# Mutations in a minibinder against a DUF1850 domain-containing protein

The target was a DUF1850 domain-containing protein from Pseudomonadota.

Target sequence: MNAICLLIAGVVHSSLTGQAFTLLWEHSVEKTRWEERYRIVGDRLELIEARVQGLGAGMEPAANAIMDQGWWKWKPERERLSELQLRFSTYAADYRICWPERCAALGSLLDGSLVNGDIVELRPCAAGAAQGAQR

Starting binder: MTEAEALARLERLRPKLTPAVYEQIRRLILEYYREGGSAEIREEKNFLVVRLSRRDENGEEVIAEVIYKRDREGIYRFNPPV

Predicted complex (target, then binder):
Amino acid sequence: MNAICLLIAGVVHSSLTGQAFTLLWEHSVEKTRWEERYRIVGDRLELIEARVQGLGAGMEPAANAIMDQGWWKWKPERERLSELQLRFSTYAADYRICWPERCAALGSLLDGSLVNGDIVELRPCAAGAAQGAQR
Amino acid sequence: MTEAEALARLERLRPKLTPAVYEQIRRLILEYYREGGSAEIREEKNFLVVRLSRRDENGEEVIAEVIYKRDREGIYRFNPPV
Repeated sequence: MNAICLLIAGVVHSSLTGQAFTLLWEHSVEKTRWEERYRIVGDRLELIEARVQGLGAGMEPAANAIMDQGWWKWKPERERLSELQLRFSTYAADYRICWPERCAALGSLLDGSLVNGDIVELRPCAAGAAQGAQR
Repeated sequence: MTEAEALARLERLRPKLTPAVYEQIRRLILEYYREGGSAEIREEKNFLVVRLSRRDENGEEVIAEVIYKRDREGIYRFNPPV
């Protein structure tokens, strides 16, 4: 069964059971919202669709983007990835992750372990390996 | 960092930026320095971090950070490359 593991410095802190998830965030100054949908394919992550609401300076949707109800949507031309890296900042809105069970802020999933500047790695993993860590 | 130093650093980074990101950072630098604040620009591995500081009406420091991620071609974008 597939999951996404959340790691800091190589240590698994959380595991989110599912075969797909959505990453959500916003620009800390322009407040434009961004979403990326992923699926797990084997040991890789595949970006299925990206969308942005409210294009401000510094936002660049793909040339093939389609406007749908205030969102620019497209399928990025990206290879499958072994991981995603997120740079945590206490001076920016936290990332949010939605997986089949629920949505949560990145900080809440890592139980307060984050320090400004930490890199959170998202990697496919086997469900149950990190779920609830201590049974 | 002074406004001139911040703008000079931005110009040195320009080859690694899209036009939209360059204009966004330039506007933020000018806006914050106009209001008595400051900006700091740092490269951290695959990230470009723009830290903006100003003081509110009570004199307290207000900090915001905008983070750009370098894509496979070495160009910083707000959307984290996958």

All structures and binding effects described here were predicted by computation, and none was measured.

## 1. Gln24His/Pro81Ser

Gln24, in the binder's second helix, hydrogen-bonded to target His27 and lay against Ala57, while binder loop residue Pro81 made no lasting contact. The mutant was predicted to bind better than the starting binder and became the best design so far.

His24 rested against target His27, Ala57 and Gly58 and hydrogen-bonded to Glu30. Ser81 hydrogen-bonded to target Glu36 and Tyr38, and binder Asn79 also bonded to that glutamate. Supplying donors to these acidic groups probably helped, although either mutation could have been responsible.

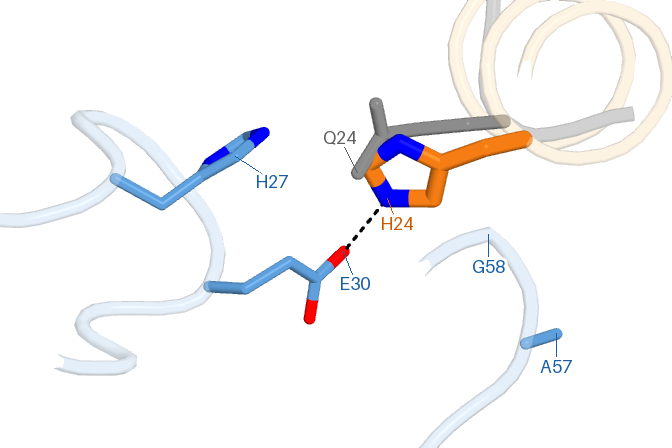
Gln24His with target His27, Glu30, Ala57 and Gly58, showing the old side chain in gray, the new in orange and target residues in blue. Each close-up shows one of several predicted models, with close polar atoms joined by dashes; only those that persist from model to model count as bonds in the text.

## 2. Leu28Ile/Glu65Lys

Leu28, in the binder's second helix, grazed target Val29 and Glu30. Glu65, in its third strand, formed a salt bridge with target Arg87, a hydrogen bond with Ser89, and backbone hydrogen bonds with Ser28 and Tyr91. These mutations were expected to reduce affinity greatly and were discarded. No reliable bound arrangement emerged, plausibly because lysine brought a positive charge up to target Arg87.

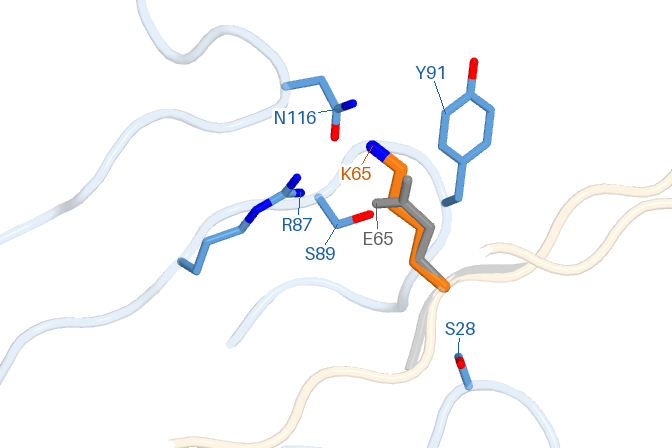
Glu65Lys, overlaid on the earlier design's pose, with target Ser28, Arg87, Ser89 and Tyr91.

## 3. Ala20Leu

Ala20, in the binder's second helix, lay against target loop residues Gly58 and Glu60. The mutant was predicted to bind about as well as the best design so far and was not kept. Leucine met the same partners, suggesting that its extra bulk found little more to cover.

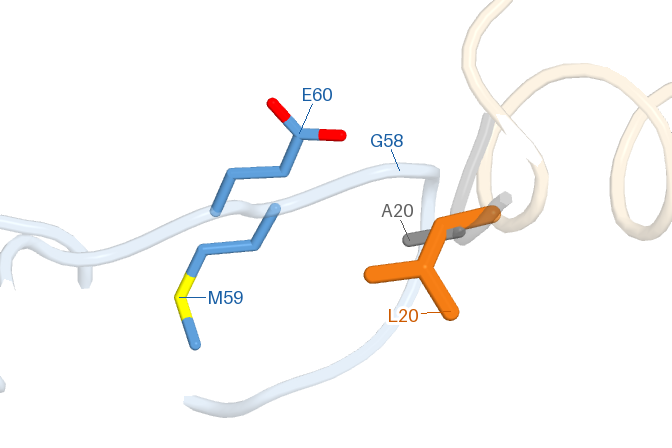
Ala20Leu beside target Gly58, Met59 and Glu60.

## 4. Phe47Ile/Ile63Thr

Phe47, in the binder's second strand, covered target Gln85, Arg87 and Ile119, and Ile63, in its third, touched target Tyr91. The mutant was expected to be a much weaker binder and was set aside. Ile47 reached only target Arg87, while Thr63 still met target Tyr91. A branched side chain may have been a poor substitute for a broad ring, though the more polar threonine could also have contributed.

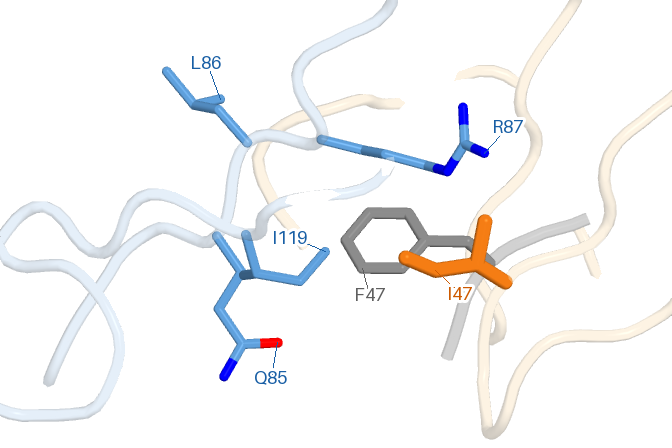
Phe47Ile with target Gln85, Leu86, Arg87 and Ile119.

## 5. Arg27His/Glu65Trp

Arg27, in the binder's second helix, formed a salt bridge with target Glu30, as binder Glu65 did with target Arg87. Predicted to bind far worse, the mutant was dropped. Its placement on the target was uncertain. Both mutations removed a complementary charge, and tryptophan was probably also too bulky for the glutamate's polar site.

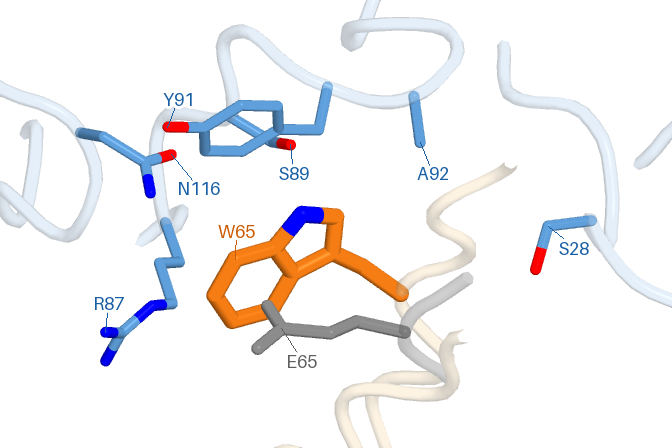
Glu65Trp with target Ser28, Arg87, Ser89 and Tyr91.

## 6. Ile63His/Glu65Tyr

Binder Ile63 and Glu65 both leaned on target Tyr91, with the glutamate also engaging target Arg87 and Ser89. A large reduction in affinity was expected, and the best design so far stood. The complex could not be modelled with confidence. Tyrosine offered a hydroxyl but no negative charge, so loss of the salt bridge was again a possible cause.

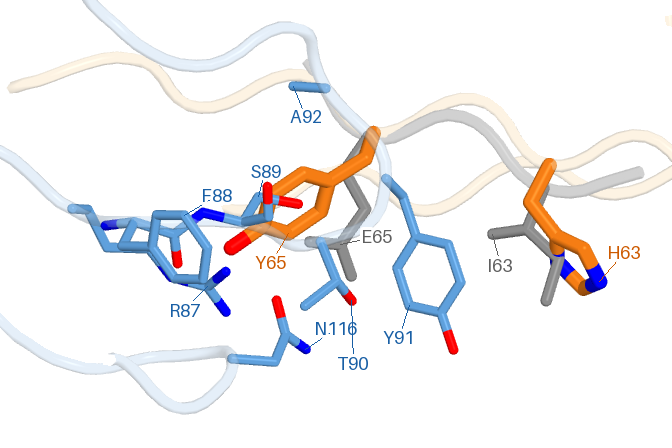
Ile63His/Glu65Tyr, overlaid on the earlier design's pose, with target Arg87, Ser89 and Tyr91.

## 7. Arg70Lys/Phe78Pro

Arg70, in the binder's third strand, had no regular partner on the target, whereas binder loop residue Phe78 touched target His27, Trp34 and Met59. This mutant was expected to be a stronger binder, and both mutations were carried forward.

Lys70 likewise found no lasting partner. Pro78 sat against target Trp34, Gly58 and Met59, and binder Asn79 gained contact with that methionine. Proline may have stiffened the loop in a shape suited to this largely nonpolar patch, but this mutant did not separate the two mutations.

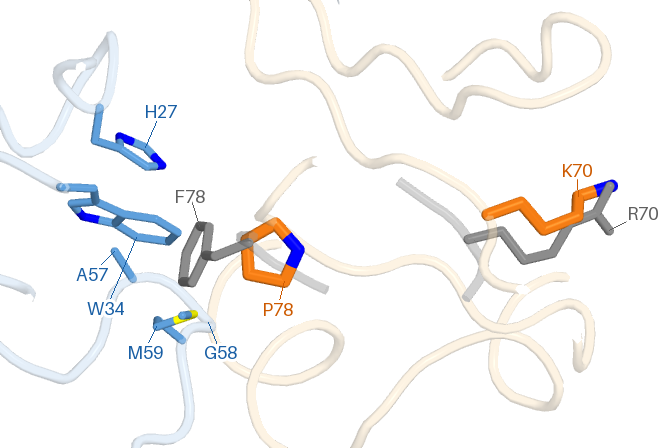
Arg70Lys/Phe78Pro with target His27, Trp34, Gly58 and Met59.

## 8. Val82Thr

Val82, the binder's C-terminal residue, made no persistent contact in the best design so far. The mutation was expected to leave affinity essentially unchanged and was not retained. Threonine only brushed target Leu81, probably too peripheral a contact for the added hydroxyl to matter.

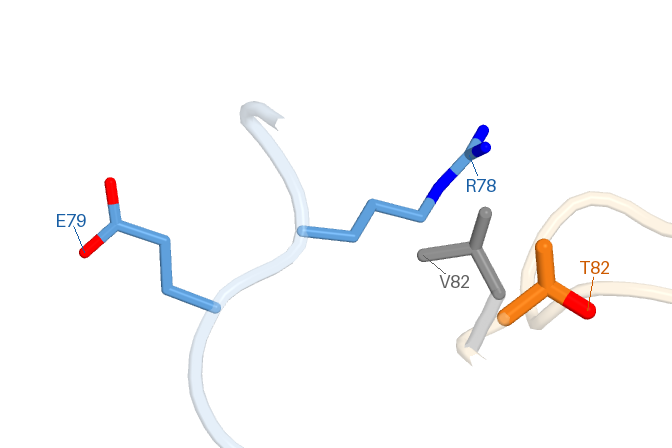
Val82Thr with target Arg78 and Glu79.

## 9. Leu28Arg/Ala64Val

Binder Leu28 now rested on target Val29, and Ala64, in the binder's third strand, skimmed target Ser28, Val29 and Tyr91. The mutant was predicted to bind worse and was discarded. Arg28 kept the contact with target Val29 and added a salt bridge to Glu30, while Val64 remained marginal. Binder Pro78 lost touch with target Gly58, but the contacts gave no clear explanation for the decline.

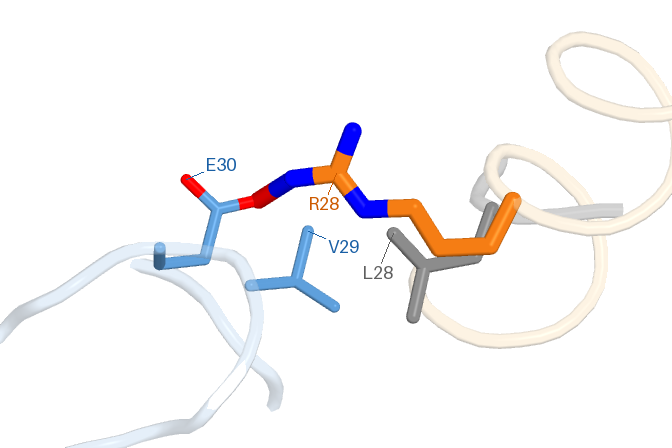
Leu28Arg beside target Val29 and Glu30.

## 10. Leu28Arg/Glu65Arg

Arginines replaced binder Leu28, which touched target Val29, and binder Glu65, the partner of target Arg87. The result was expected to be a far weaker binder and was not kept. No dependable pose was found. Repulsion between binder Arg65 and target Arg87 seemed likely, although Leu28Arg may have shared the blame.

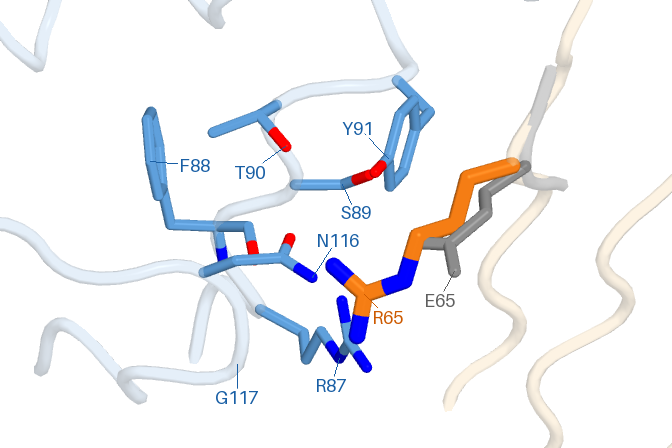
Glu65Arg, overlaid on the earlier design's pose, with target Arg87, Ser89, Tyr91 and Asn116.

## 11. Glu65Arg

Binder Glu65, with its links to target Ser28, Arg87, Ser89 and Tyr91, was here mutated alone. The mutant was predicted to bind far worse and was rejected. It could not be placed reliably on the target. This mutation was therefore sufficient for a large predicted loss, presumably because a longer, positive side chain could not reproduce the carboxylate's pairing with target Arg87 and Ser89.

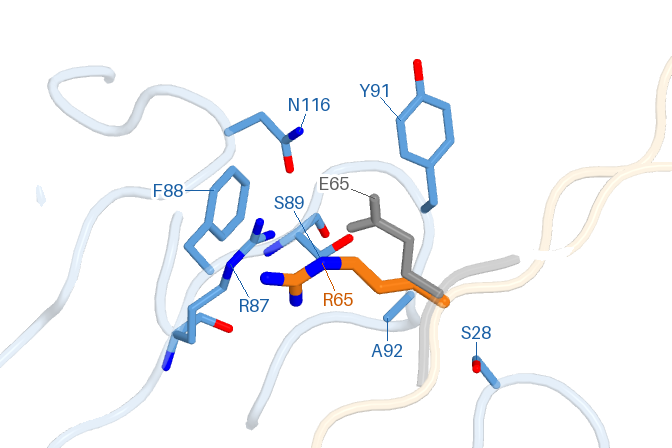
Glu65Arg, overlaid on the earlier design's pose, with target Ser28, Arg87, Ser89 and Tyr91.

## 12. Phe47Val/Ser81Asn

Binder Phe47 spanned target Gln85, Arg87 and Ile119, while binder Ser81 hydrogen-bonded to target Glu36. Together the mutations were expected to reduce affinity sharply, and neither was kept. Asn81 preserved the hydrogen bond, but Val47, like isoleucine before it, touched only target Arg87. That parallel suggested a need for the ring's breadth, although binder Lys69, Pro78 and Asn79 also lost contacts.

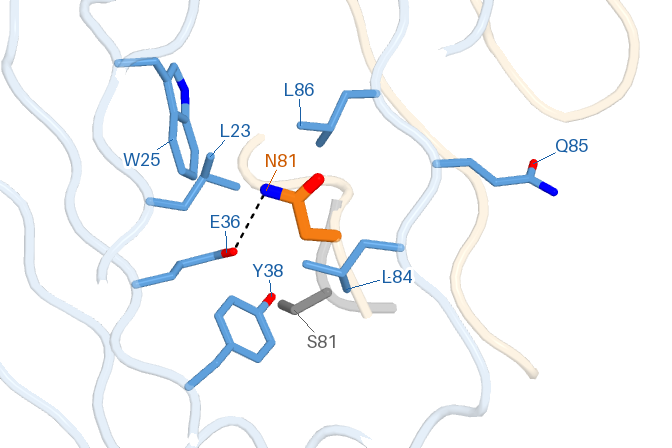
Ser81Asn with target Trp25, Glu36, Tyr38 and Leu84.

## 13. Lys69Asn

Lys69, in the binder's third strand, lay against target Gln85. The mutation was expected to enhance affinity, and the mutant became the best design so far. Asn69 scarcely reached target Gln85, but binder Ala20 gained a backbone hydrogen bond to target Glu60, and binder Arg51 recovered a hydrogen bond to target Tyr91. The benefit may have been indirect, with a shorter, neutral side chain letting the binder settle differently.

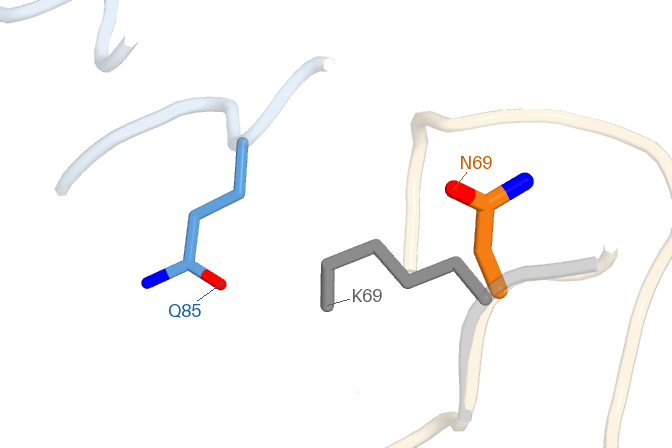
Lys69Asn beside target Gln85.

## 14. Glu65Lys/Arg72Ile

Binder Glu65 formed a salt bridge with target Arg87, and binder loop residue Arg72 did so with target Glu79. The mutant was predicted to bind much worse and was dropped. It adopted a different pose, with Lys65 pairing with target Glu36 and Glu79, and Ile72 lying against target Ser89 and Ala92. Charge reversal probably disfavored the original arrangement, and the new salt bridges apparently did not compensate.

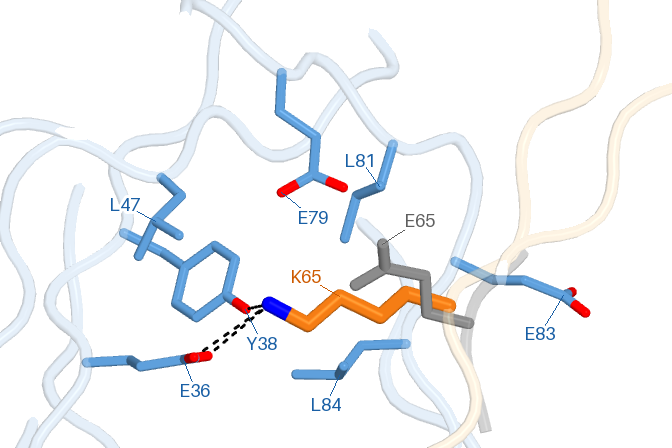
Glu65Lys, with the earlier binder overlaid on the mutant's pose, among target Glu36, Tyr38, Glu79 and Leu84.

## 15. Ile67Phe/Ser81Ile

Ile67, in the binder's third strand, flanked target Arg87, and binder Ser81 hydrogen-bonded to target Glu36. Expected to be a much weaker binder, this mutant was set aside. Phe67 still met target Arg87, but Ile81 lost the hydrogen bond and only grazed the target around Leu81 and Leu84. Binder Arg51 and Ile63 also parted from target Tyr91. The missing hydroxyl, the larger ring or both may have unsettled the interface.

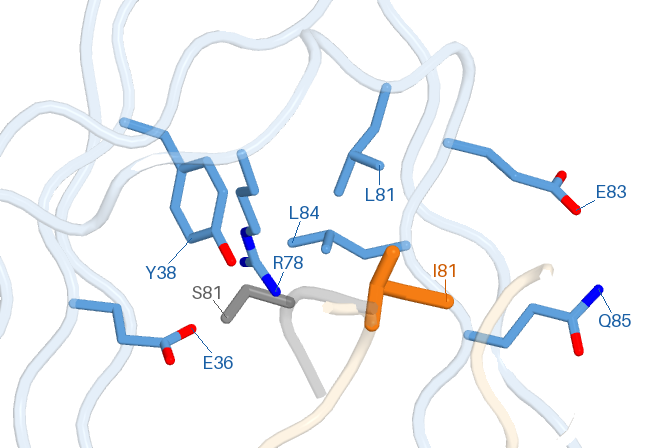
Ser81Ile with target Glu36, Tyr38, Leu81 and Leu84.

## 16. Arg72Val/Asn79Met

Binder Arg72 paired with target Glu79, while binder loop residue Asn79 touched target Trp25, Trp34 and Met59 and hydrogen-bonded to Glu36. The mutant was predicted to bind about equally well and was not adopted. Val72 had no stable contact, and Met79 retained only the tryptophans. New contacts elsewhere, with target His27 and Ser28, may have offset the losses, or the lost polar bonds may have contributed little.

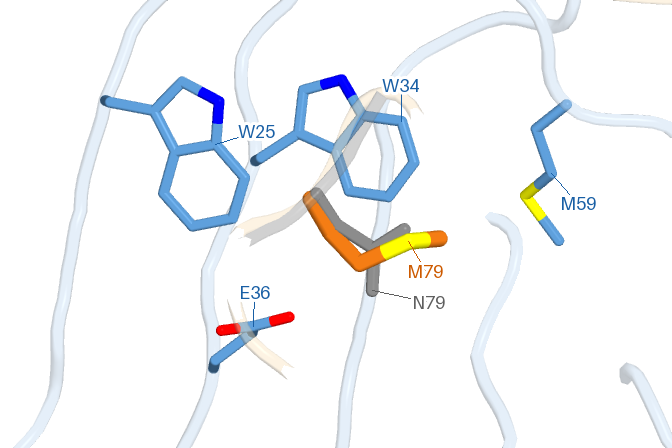
Asn79Met with target Trp25, Trp34, Glu36 and Met59.

## 17. Pro78Phe

Binder Pro78, which sat against target Trp34, Gly58 and Met59, reverted to the starting phenylalanine. The mutation was expected to reduce affinity greatly and was not kept. No trustworthy pose emerged, which supported a role for proline in shaping the loop. Earlier designs had accommodated phenylalanine, however, so the size of the penalty probably depended on the intervening mutations at binder positions 69 and 70.

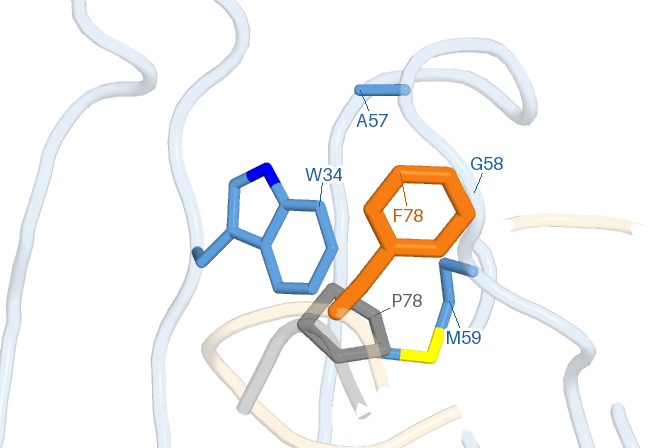
Pro78Phe, overlaid on the earlier design's pose, with target Trp34, Ala57, Gly58 and Met59.

## The final design and the target's preferences

The best design overall carried Gln24His/Lys69Asn/Arg70Lys/Phe78Pro/Pro81Ser. It was predicted to bind far better than the starting binder, and its interface was modelled with confidence.

Final sequence: MTEAEALARLERLRPKLTPAVYEHIRRLILEYYREGGSAEIREEKNFLVVRLSRRDENGEEVIAEVIYNKDREGIYRPNPSV

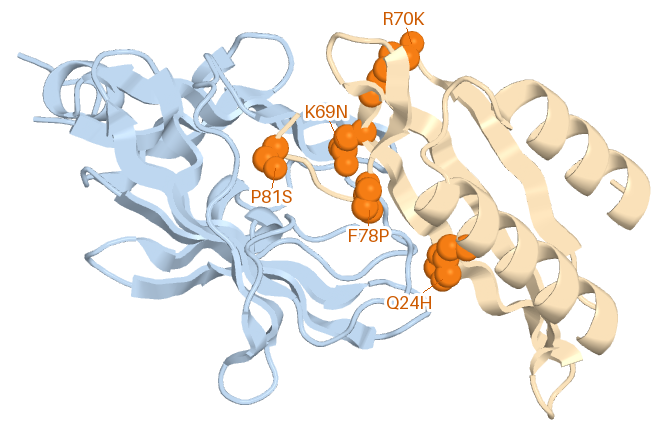
The final complex, with the target in pale blue, the binder in pale orange and side chains that differ from the start as orange spheres.

The predictions most consistently favored glutamate at binder position 65, facing target Arg87 and Ser89. Around it they favored a broad aromatic ring at 47 and isoleucines at 63 and 67, though these were tested only in double mutants. In the binder's C-terminal loop, they favored proline at 78, against target Trp34 and Met59, and apparently a small hydrogen-bond donor at 81 for target Glu36. The preferred design also offered His24 and Arg27 to target Glu30, and had a short, neutral asparagine at binder position 69.

Mutations at binder positions 20, 72, 79 and 82 made little net difference, and an added salt bridge did not guarantee better predicted binding. The predictions disfavored mutants with a positive or aromatic residue at 65, a smaller aliphatic residue at 47, or phenylalanine in place of Pro78.